# Nanobody mutants against the flagellar protein FliT

Target, FliT from the PVC group: MSDQEIIAVLVKERERCRQLVQLYQSLRAARDQGALPDPEVLQTANRILTQVLTHIRDLPRKPSTSLDTEDNRQEARRLLREIGDLLERAIVAERETRERATPKPAPPAGAVMNRAMRMYAGT

Starting nanobody, numbered sequentially along the chain: EVQLVESGGGQVETGGSLRLSCQASGSISSIKLTAWFRQRPGKEREFVATISSGSGSATYGSSVKGRFTISRDNAKSTVYLQMNSLKPEDTAVYYCYAFGDYDQSWGQGTQVTVSS

A model of the two together, with the target as the first chain:
Amino acid sequence: MSDQEIIAVLVKERERCRQLVQLYQSLRAARDQGALPDPEVLQTANRILTQVLTHIRDLPRKPSTSLDTEDNRQEARRLLREIGDLLERAIVAERETRERATPKPAPPAGAVMNRAMRMYAGT
Amino acid sequence: EVQLVESGGGQVETGGSLRLSCQASGSISSIKLTAWFRQRPGKEREFVATISSGSGSATYGSSVKGRFTISRDNAKSTVYLQMNSLKPEDTAVYYCYAFGDYDQSWGQGTQVTVSS
């Protein structure tokens, strides 16, 4: 495969990974509004995950070192890191669509300020 | 570089169970996810299951969901695929796959044969 072909695959799969994250985030948002997960959206997300892993697997074992120029090697490294981060987000988001949303208790009056800071600081 | 070695394949009757192992050597901390693929006779390679190295969350292909379980033992640098309620359609070569920050790796595969 040429450098152009490898980079083109990585760019396309990064877009599929963004799409995958969006699908799971939309399922989570719908679930937060009380809807059940749409089984067809879940099946589509699993199909996209399968496509991403299949297409990347068909690349050389070390795409980042298989390219002819340092500029292309750097681009491939950047793309692979982005794909990896997106895949991790997608897998976590899929698990979250299966978990029940925990309703946040209504805070007592006058206790809203610095809630995140209090929790973070561990007073 | 990560090297992957699959084991645990074999022949089993319909309804039986097998557990595949994938042992990684090298730096496991660079792995983002580990997956199983399979290639059935005359078919394209298909995704079976994946497990995230970060969260340990798992996702499955639709044809195996509910029957197969992927798991990880970090102390042994090993990922497992527990295959239950096996069917003749599960007959395939099963491949372990690892995706890392800058590279990927796969093993040579292990044959699983499910007889009637």

All structures and binding outcomes here were computed, and none has been measured.

Mutant 1. Two changes were made in CDR2: G to R at position 54 and S to A at position 57. G54 had grazed target E88, while S57 had hydrogen-bonded to and lain against target R95. What the pair did, basically, was boost predicted binding, and this mutant became the parent. R54 still only grazed E88, but A57 nestled against target I91, V92 and R95. A small nonpolar group probably suited that patch, though neither change was tested alone.

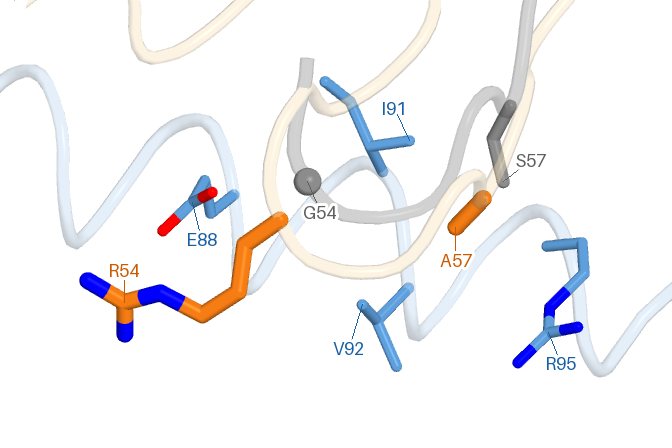
Changes at 54 (G to R) and 57 (S to A) beside target E88, I91, V92 and R95, with old side chains gray, new ones orange and target residues blue. In every panel, a dashed line is a polar contact in that particular model; the text follows the consensus of the predictions, so the two can differ.

Mutant 2. A became P at position 58 in CDR2, and D became I at position 101 in CDR3. A58 had brushed target I91, E94 and R95, and D101 had brushed target L80 and R81. Predicted binding was about flat against the parent, which was kept. P58 remained peripheral. I101 rested on target R77 and R81 and made a backbone hydrogen bond to S64, but the binder's K32 lost its bond to the R81 backbone, perhaps offsetting the gain.

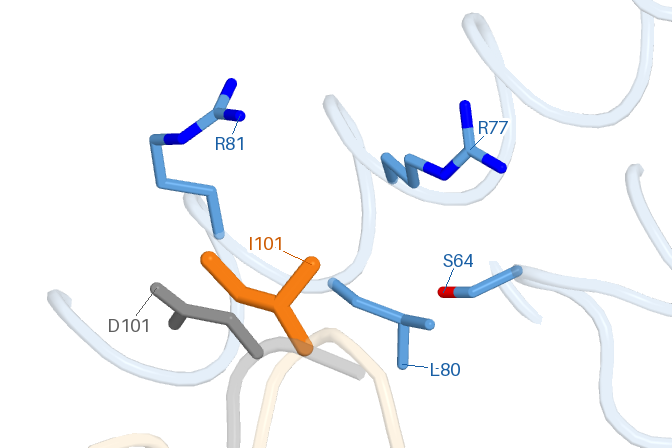
D to I at position 101, near target S64, R77, L80 and R81.

Mutant 3. The changes were K to R at position 32 in CDR1 and S to V at position 52 in CDR2. K32 had touched target R81 and G84 and formed a salt bridge with D85; S52 had hydrogen-bonded to target E88. The mutant was classed as affinity-enhancing in the prediction and became the parent. R32 bridged to both D85 and E88, while V52 packed against E88 and I91. Arginine's broad charged group plausibly took over the pairing with E88, leaving position 52 free for nonpolar contact.

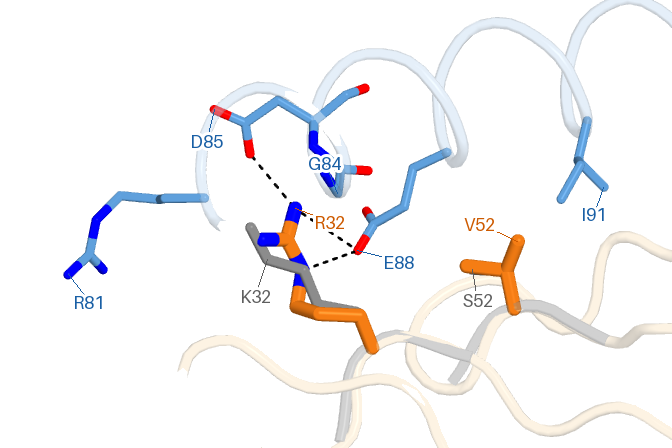
K to R at 32 and S to V at 52 near target D85, E88 and I91, with the old binder laid onto the new pose.

Mutant 4. I became V at position 28 in CDR1, and G became L at position 100 in CDR3. Neither old residue had touched the target consistently. These changes left predicted binding essentially as it was, and were dropped. The pose shifted, but the new side chains also found no lasting partner, which may explain the small effect.

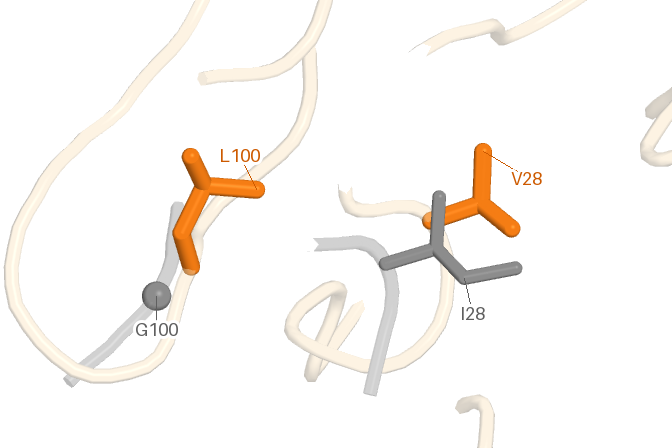
I to V at 28 and G to L at 100, with no target residue close enough to draw.

Mutant 5. The changes were V to L at position 52 and D to E at position 101. V52 had lain against target E88 and I91, and D101 had only skimmed target R77, L80 and R81. Predicted binding went up, making this the new parent. L52 kept the same partners, and E101 formed a salt bridge with R81, probably thanks to its extra methylene. The pose also shifted, adding backbone hydrogen bonds from binder A58 to target R98 and binder Q104 to target R61, so the credit could not be assigned to either change.

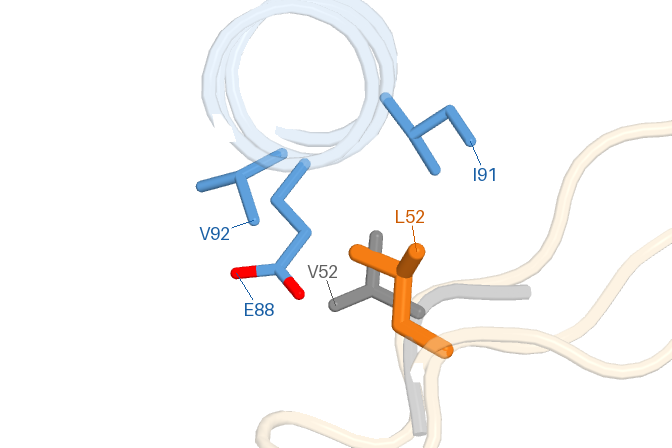
V to L at position 52, beside target E88, I91 and V92.

Mutant 6. R became W at position 32, and Y became V at position 97 in CDR3. R32 had paired with target D85 and E88, and Y97 had leaned on target I56. The prediction was strongly affinity-reducing, so the parent stayed. In a shifted pose, V97 met target R57, and W32 lay on target L80, G84 and L87, while binder F99 lost its hold on L80, I83 and G84. Tryptophan could not form arginine's salt bridges and may also have crowded out F99.

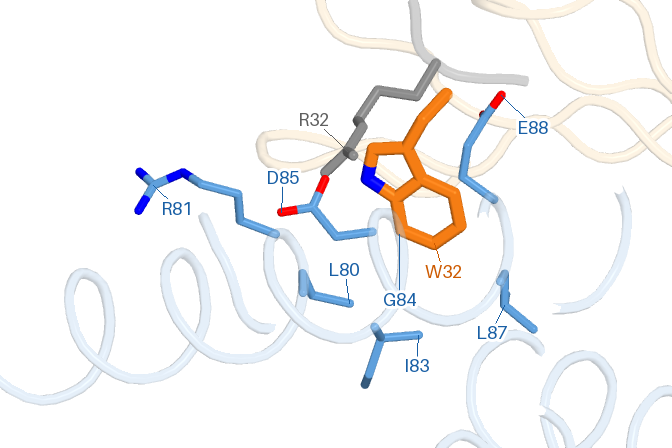
R to W at position 32, among target L80, G84, D85, L87 and E88.

Mutant 7. The changes were T to V at position 50 in CDR2 and F to Y at position 99 in CDR3. T50 had touched target L53, and F99 had sat among target L59, L80, I83 and G84. Together they did little to predicted binding and were not kept. V50 contacted target I91 instead. Y99 held much the same site and hydrogen-bonded to the backbone of L80 and G84. Burying a hydroxyl costs energy, which those bonds may only have repaid.

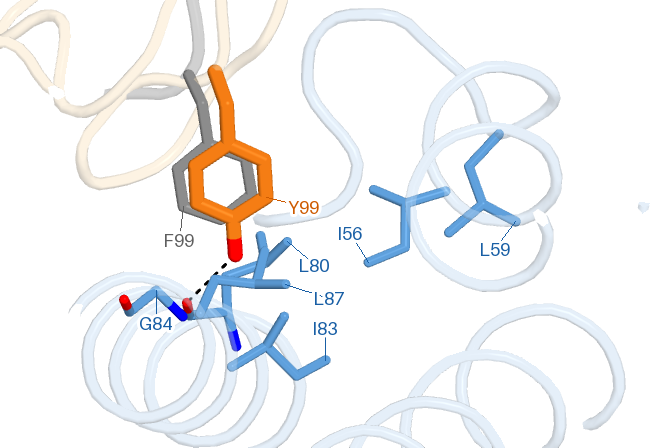
F to Y at position 99, surrounded by target I56, L59, L80, I83 and G84.

Mutant 8. R went back to K at position 32, and L became N at position 52. R32 had bridged target D85 and E88, and L52 had covered target E88 and I91. Predicted binding fell far below that of the parent, which stood. No reliable pose emerged, so new contacts could not be read. Earlier designs had docked with K32, which cast suspicion on the polar N52 or on the combination.

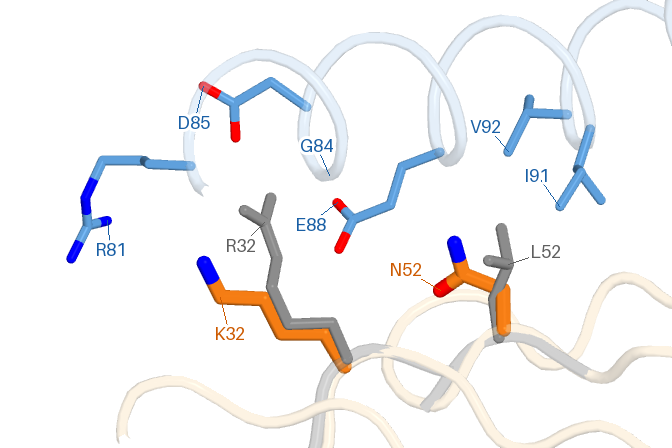
R to K at 32 and L to N at 52, laid onto the parent's pose near target D85, E88 and I91.

Mutant 9. The changes were L to E at position 52, which had contacted target E88 and I91, and A to Q at position 57, which had contacted target V92 and R95. The mutant was predicted to be sharply affinity-reducing and was discarded. E52 put a negative charge beside E88, a likely source of repulsion. Q57 hydrogen-bonded to R95 but gave up the nonpolar contact with V92.

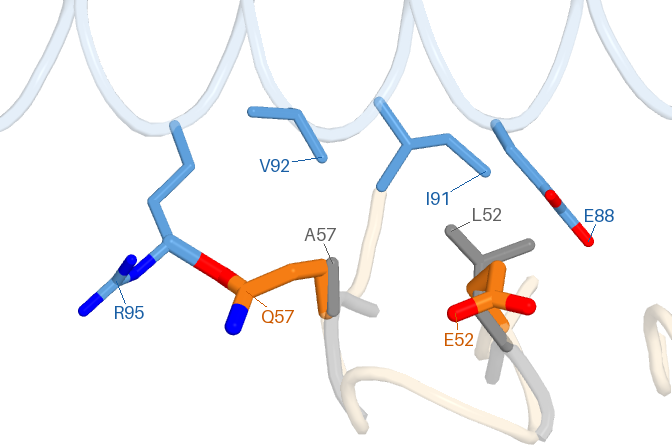
L to E at 52 and A to Q at 57, facing target E88, I91, V92 and R95.

Mutant 10. A became H at position 58, and Q became E at position 104 in CDR3. A58 had bonded through its backbone to target R98; Q104 had lain along target R61, bonding backbone to backbone. The changes reduced predicted binding and were not carried forward. H58 kept its bond, but E104 merely grazed target K62 and P63, and binder W106 also left R61. Losing the hold on this target loop was the likelier cause, and the basic residues nearby gave glutamate no salt bridge.

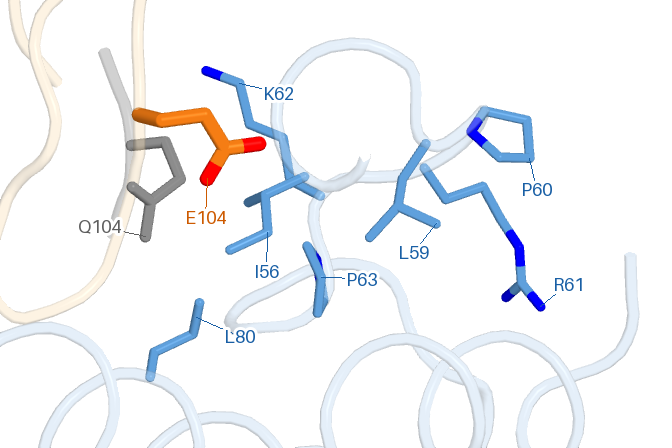
Q to E at position 104, near target P60, R61, K62 and P63.

Mutant 11. The changes were A to N at position 57 and Q to N at position 104. A57 had touched target V92 and R95, and Q104 had held target R61. Predicted binding was down, and the parent remained. N57 traded V92 for a hydrogen bond to R95, as glutamine had. N104 hardly reached target I56, and both it and binder W106 were off R61. With mutant 10, this suggested that glutamine's length and neutral amide both mattered.

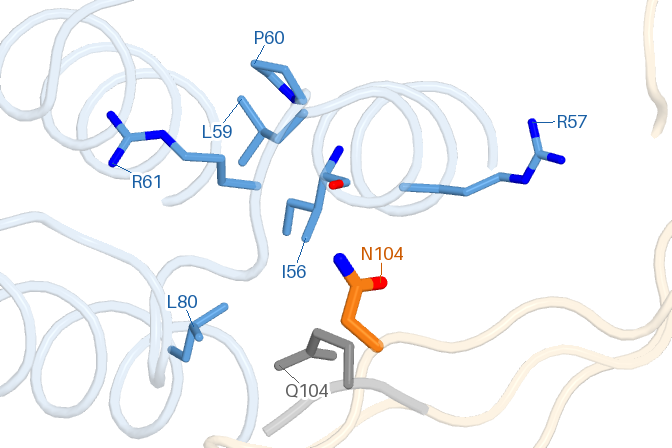
Q to N at position 104, near target I56, R57 and R61.

Mutant 12. A became P at position 57, and Y became R at position 97. A57 had rested on target V92 and R95, and Y97 on target I56. The computed verdict was strongly affinity-reducing, and both changes were dropped. The new residues kept the same partners and binder Q104 lost its packing on target R61, too little to explain so large a fall. Proline may have strained CDR2, or arginine may have been a poor neighbor for nonpolar I56.

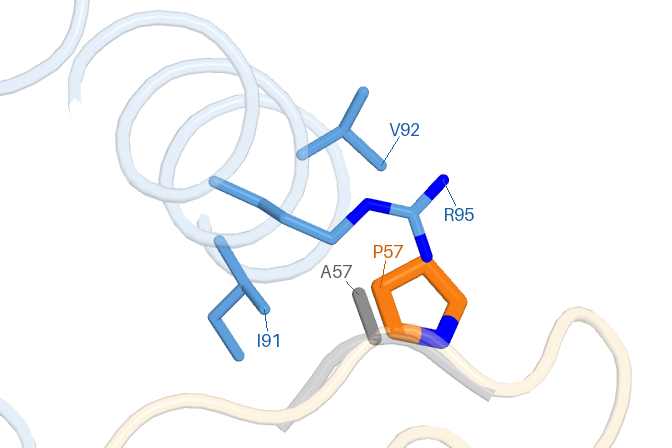
A to P at position 57, beside target I91, V92 and R95.

Mutant 13. The changes were R to K at position 32 and L to S at position 52, restoring the starting residues. R32 had paired with target D85 and E88, and L52 had packed against target E88 and I91. The pair cut predicted binding steeply, so the parent was retained. K32 bridged only to D85, and S52 hydrogen-bonded to E88 without covering I91. The pose shifted, and binder Q104 let go of target R61. Echoing mutant 3, this supported arginine at 32 together with a nonpolar residue at 52.

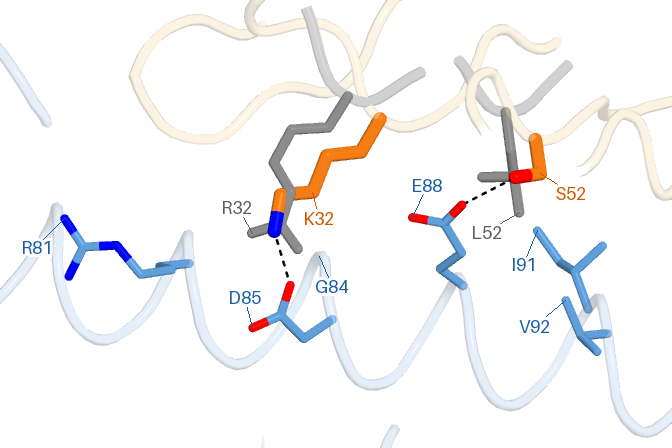
R to K at 32 and L to S at 52, near target D85, E88 and I91.

Mutant 14. R became G at position 32, and T became V at position 59 in CDR2. R32 had engaged target R81, G84, D85 and E88; T59 had touched target I91 and hydrogen-bonded to E94. Predicted binding was lower than the parent's, and the mutant was set aside. G32 made no lasting contact, V59 touched I91 and E94 without the hydrogen bond, and the pose moved. The lost polar pairings probably accounted for the decline.

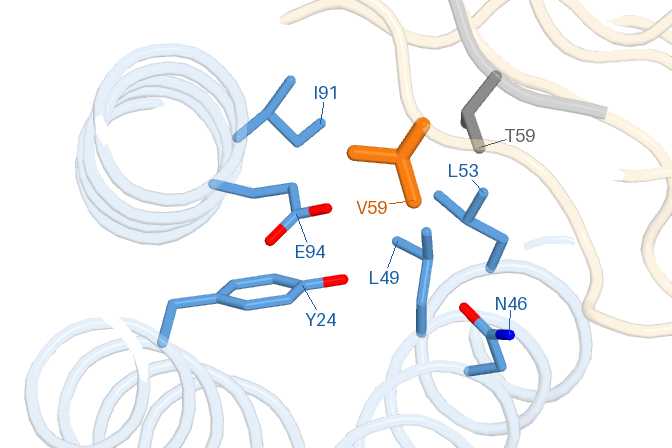
T to V at position 59, near target L49, L53, I91 and E94.

Mutant 15. The changes were T to S at position 59 and Y to K at position 102 in CDR3. T59 had contacted target I91 and E94, and Y102 had lain against target R77. The mutant came out as affinity-reducing in the prediction and was not kept. S59 still bonded to E94 but lost I91, presumably for want of threonine's methyl. K102 made a backbone hydrogen bond to target S64 but left R77, and binder Q104 and W106 slipped off target R61. Lysine may have been unwelcome on this arginine-rich surface.

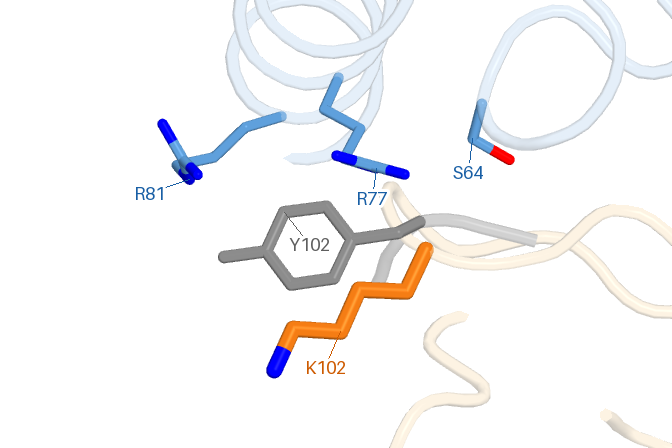
Y to K at position 102, near target S64, R77 and R81.

Mutant 16. F became S at position 99, and E became K at position 101. F99 had filled the space among target L59, L80, I83 and G84, and E101 had paired with target R81. The changes greatly reduced predicted binding, and the parent stood. The complex could not be modelled with confidence. Serine probably left the nonpolar site empty while lysine faced a like charge, though their effects were not separated.

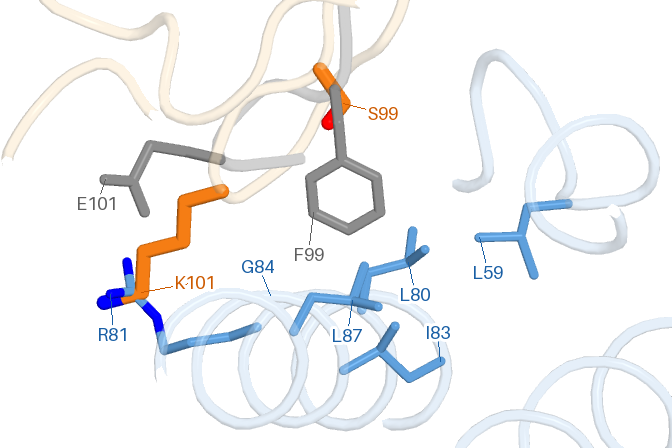
F to S at 99 and E to K at 101, laid onto the parent's pose near target L80, R81, I83 and G84.

The best design was mutant 5, which carried R32, L52, R54, A57 and E101 and was predicted to bind far better than the starting nanobody.

Final sequence: EVQLVESGGGQVETGGSLRLSCQASGSISSIRLTAWFRQRPGKEREFVATILSRSGAATYGSSVKGRFTISRDNAKSTVYLQMNSLKPEDTAVYYCYAFGEYDQSWGQGTQVTVSS

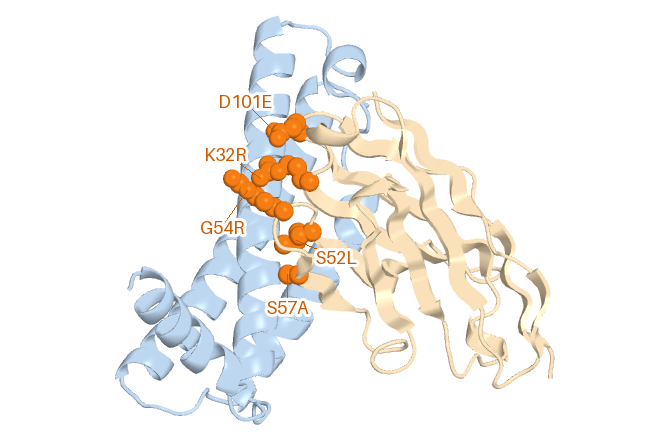
The final complex, with the target pale blue, the binder pale orange and side chains that differ from the start as orange spheres.

Because changes came in pairs, preferences at single positions remained inferences. The predictions favored arginine at binder position 32 for target D85 and E88, glutamate at 101 for target R81, and an aromatic ring at 99 against target L80, I83 and G84. In CDR2 they favored leucine at 52 over target I91, alanine at 57 against target V92, and threonine at 59, reaching both target I91 and E94. They also favored keeping Y97 on target I56, Y102 on target R77, and Q104 with W106 on target R61. They disfavored polar or acidic residues at 52, amides or proline at 57, replacing R32, shortening or charging Q104, and lysine at 101 or 102 beside the target's arginines.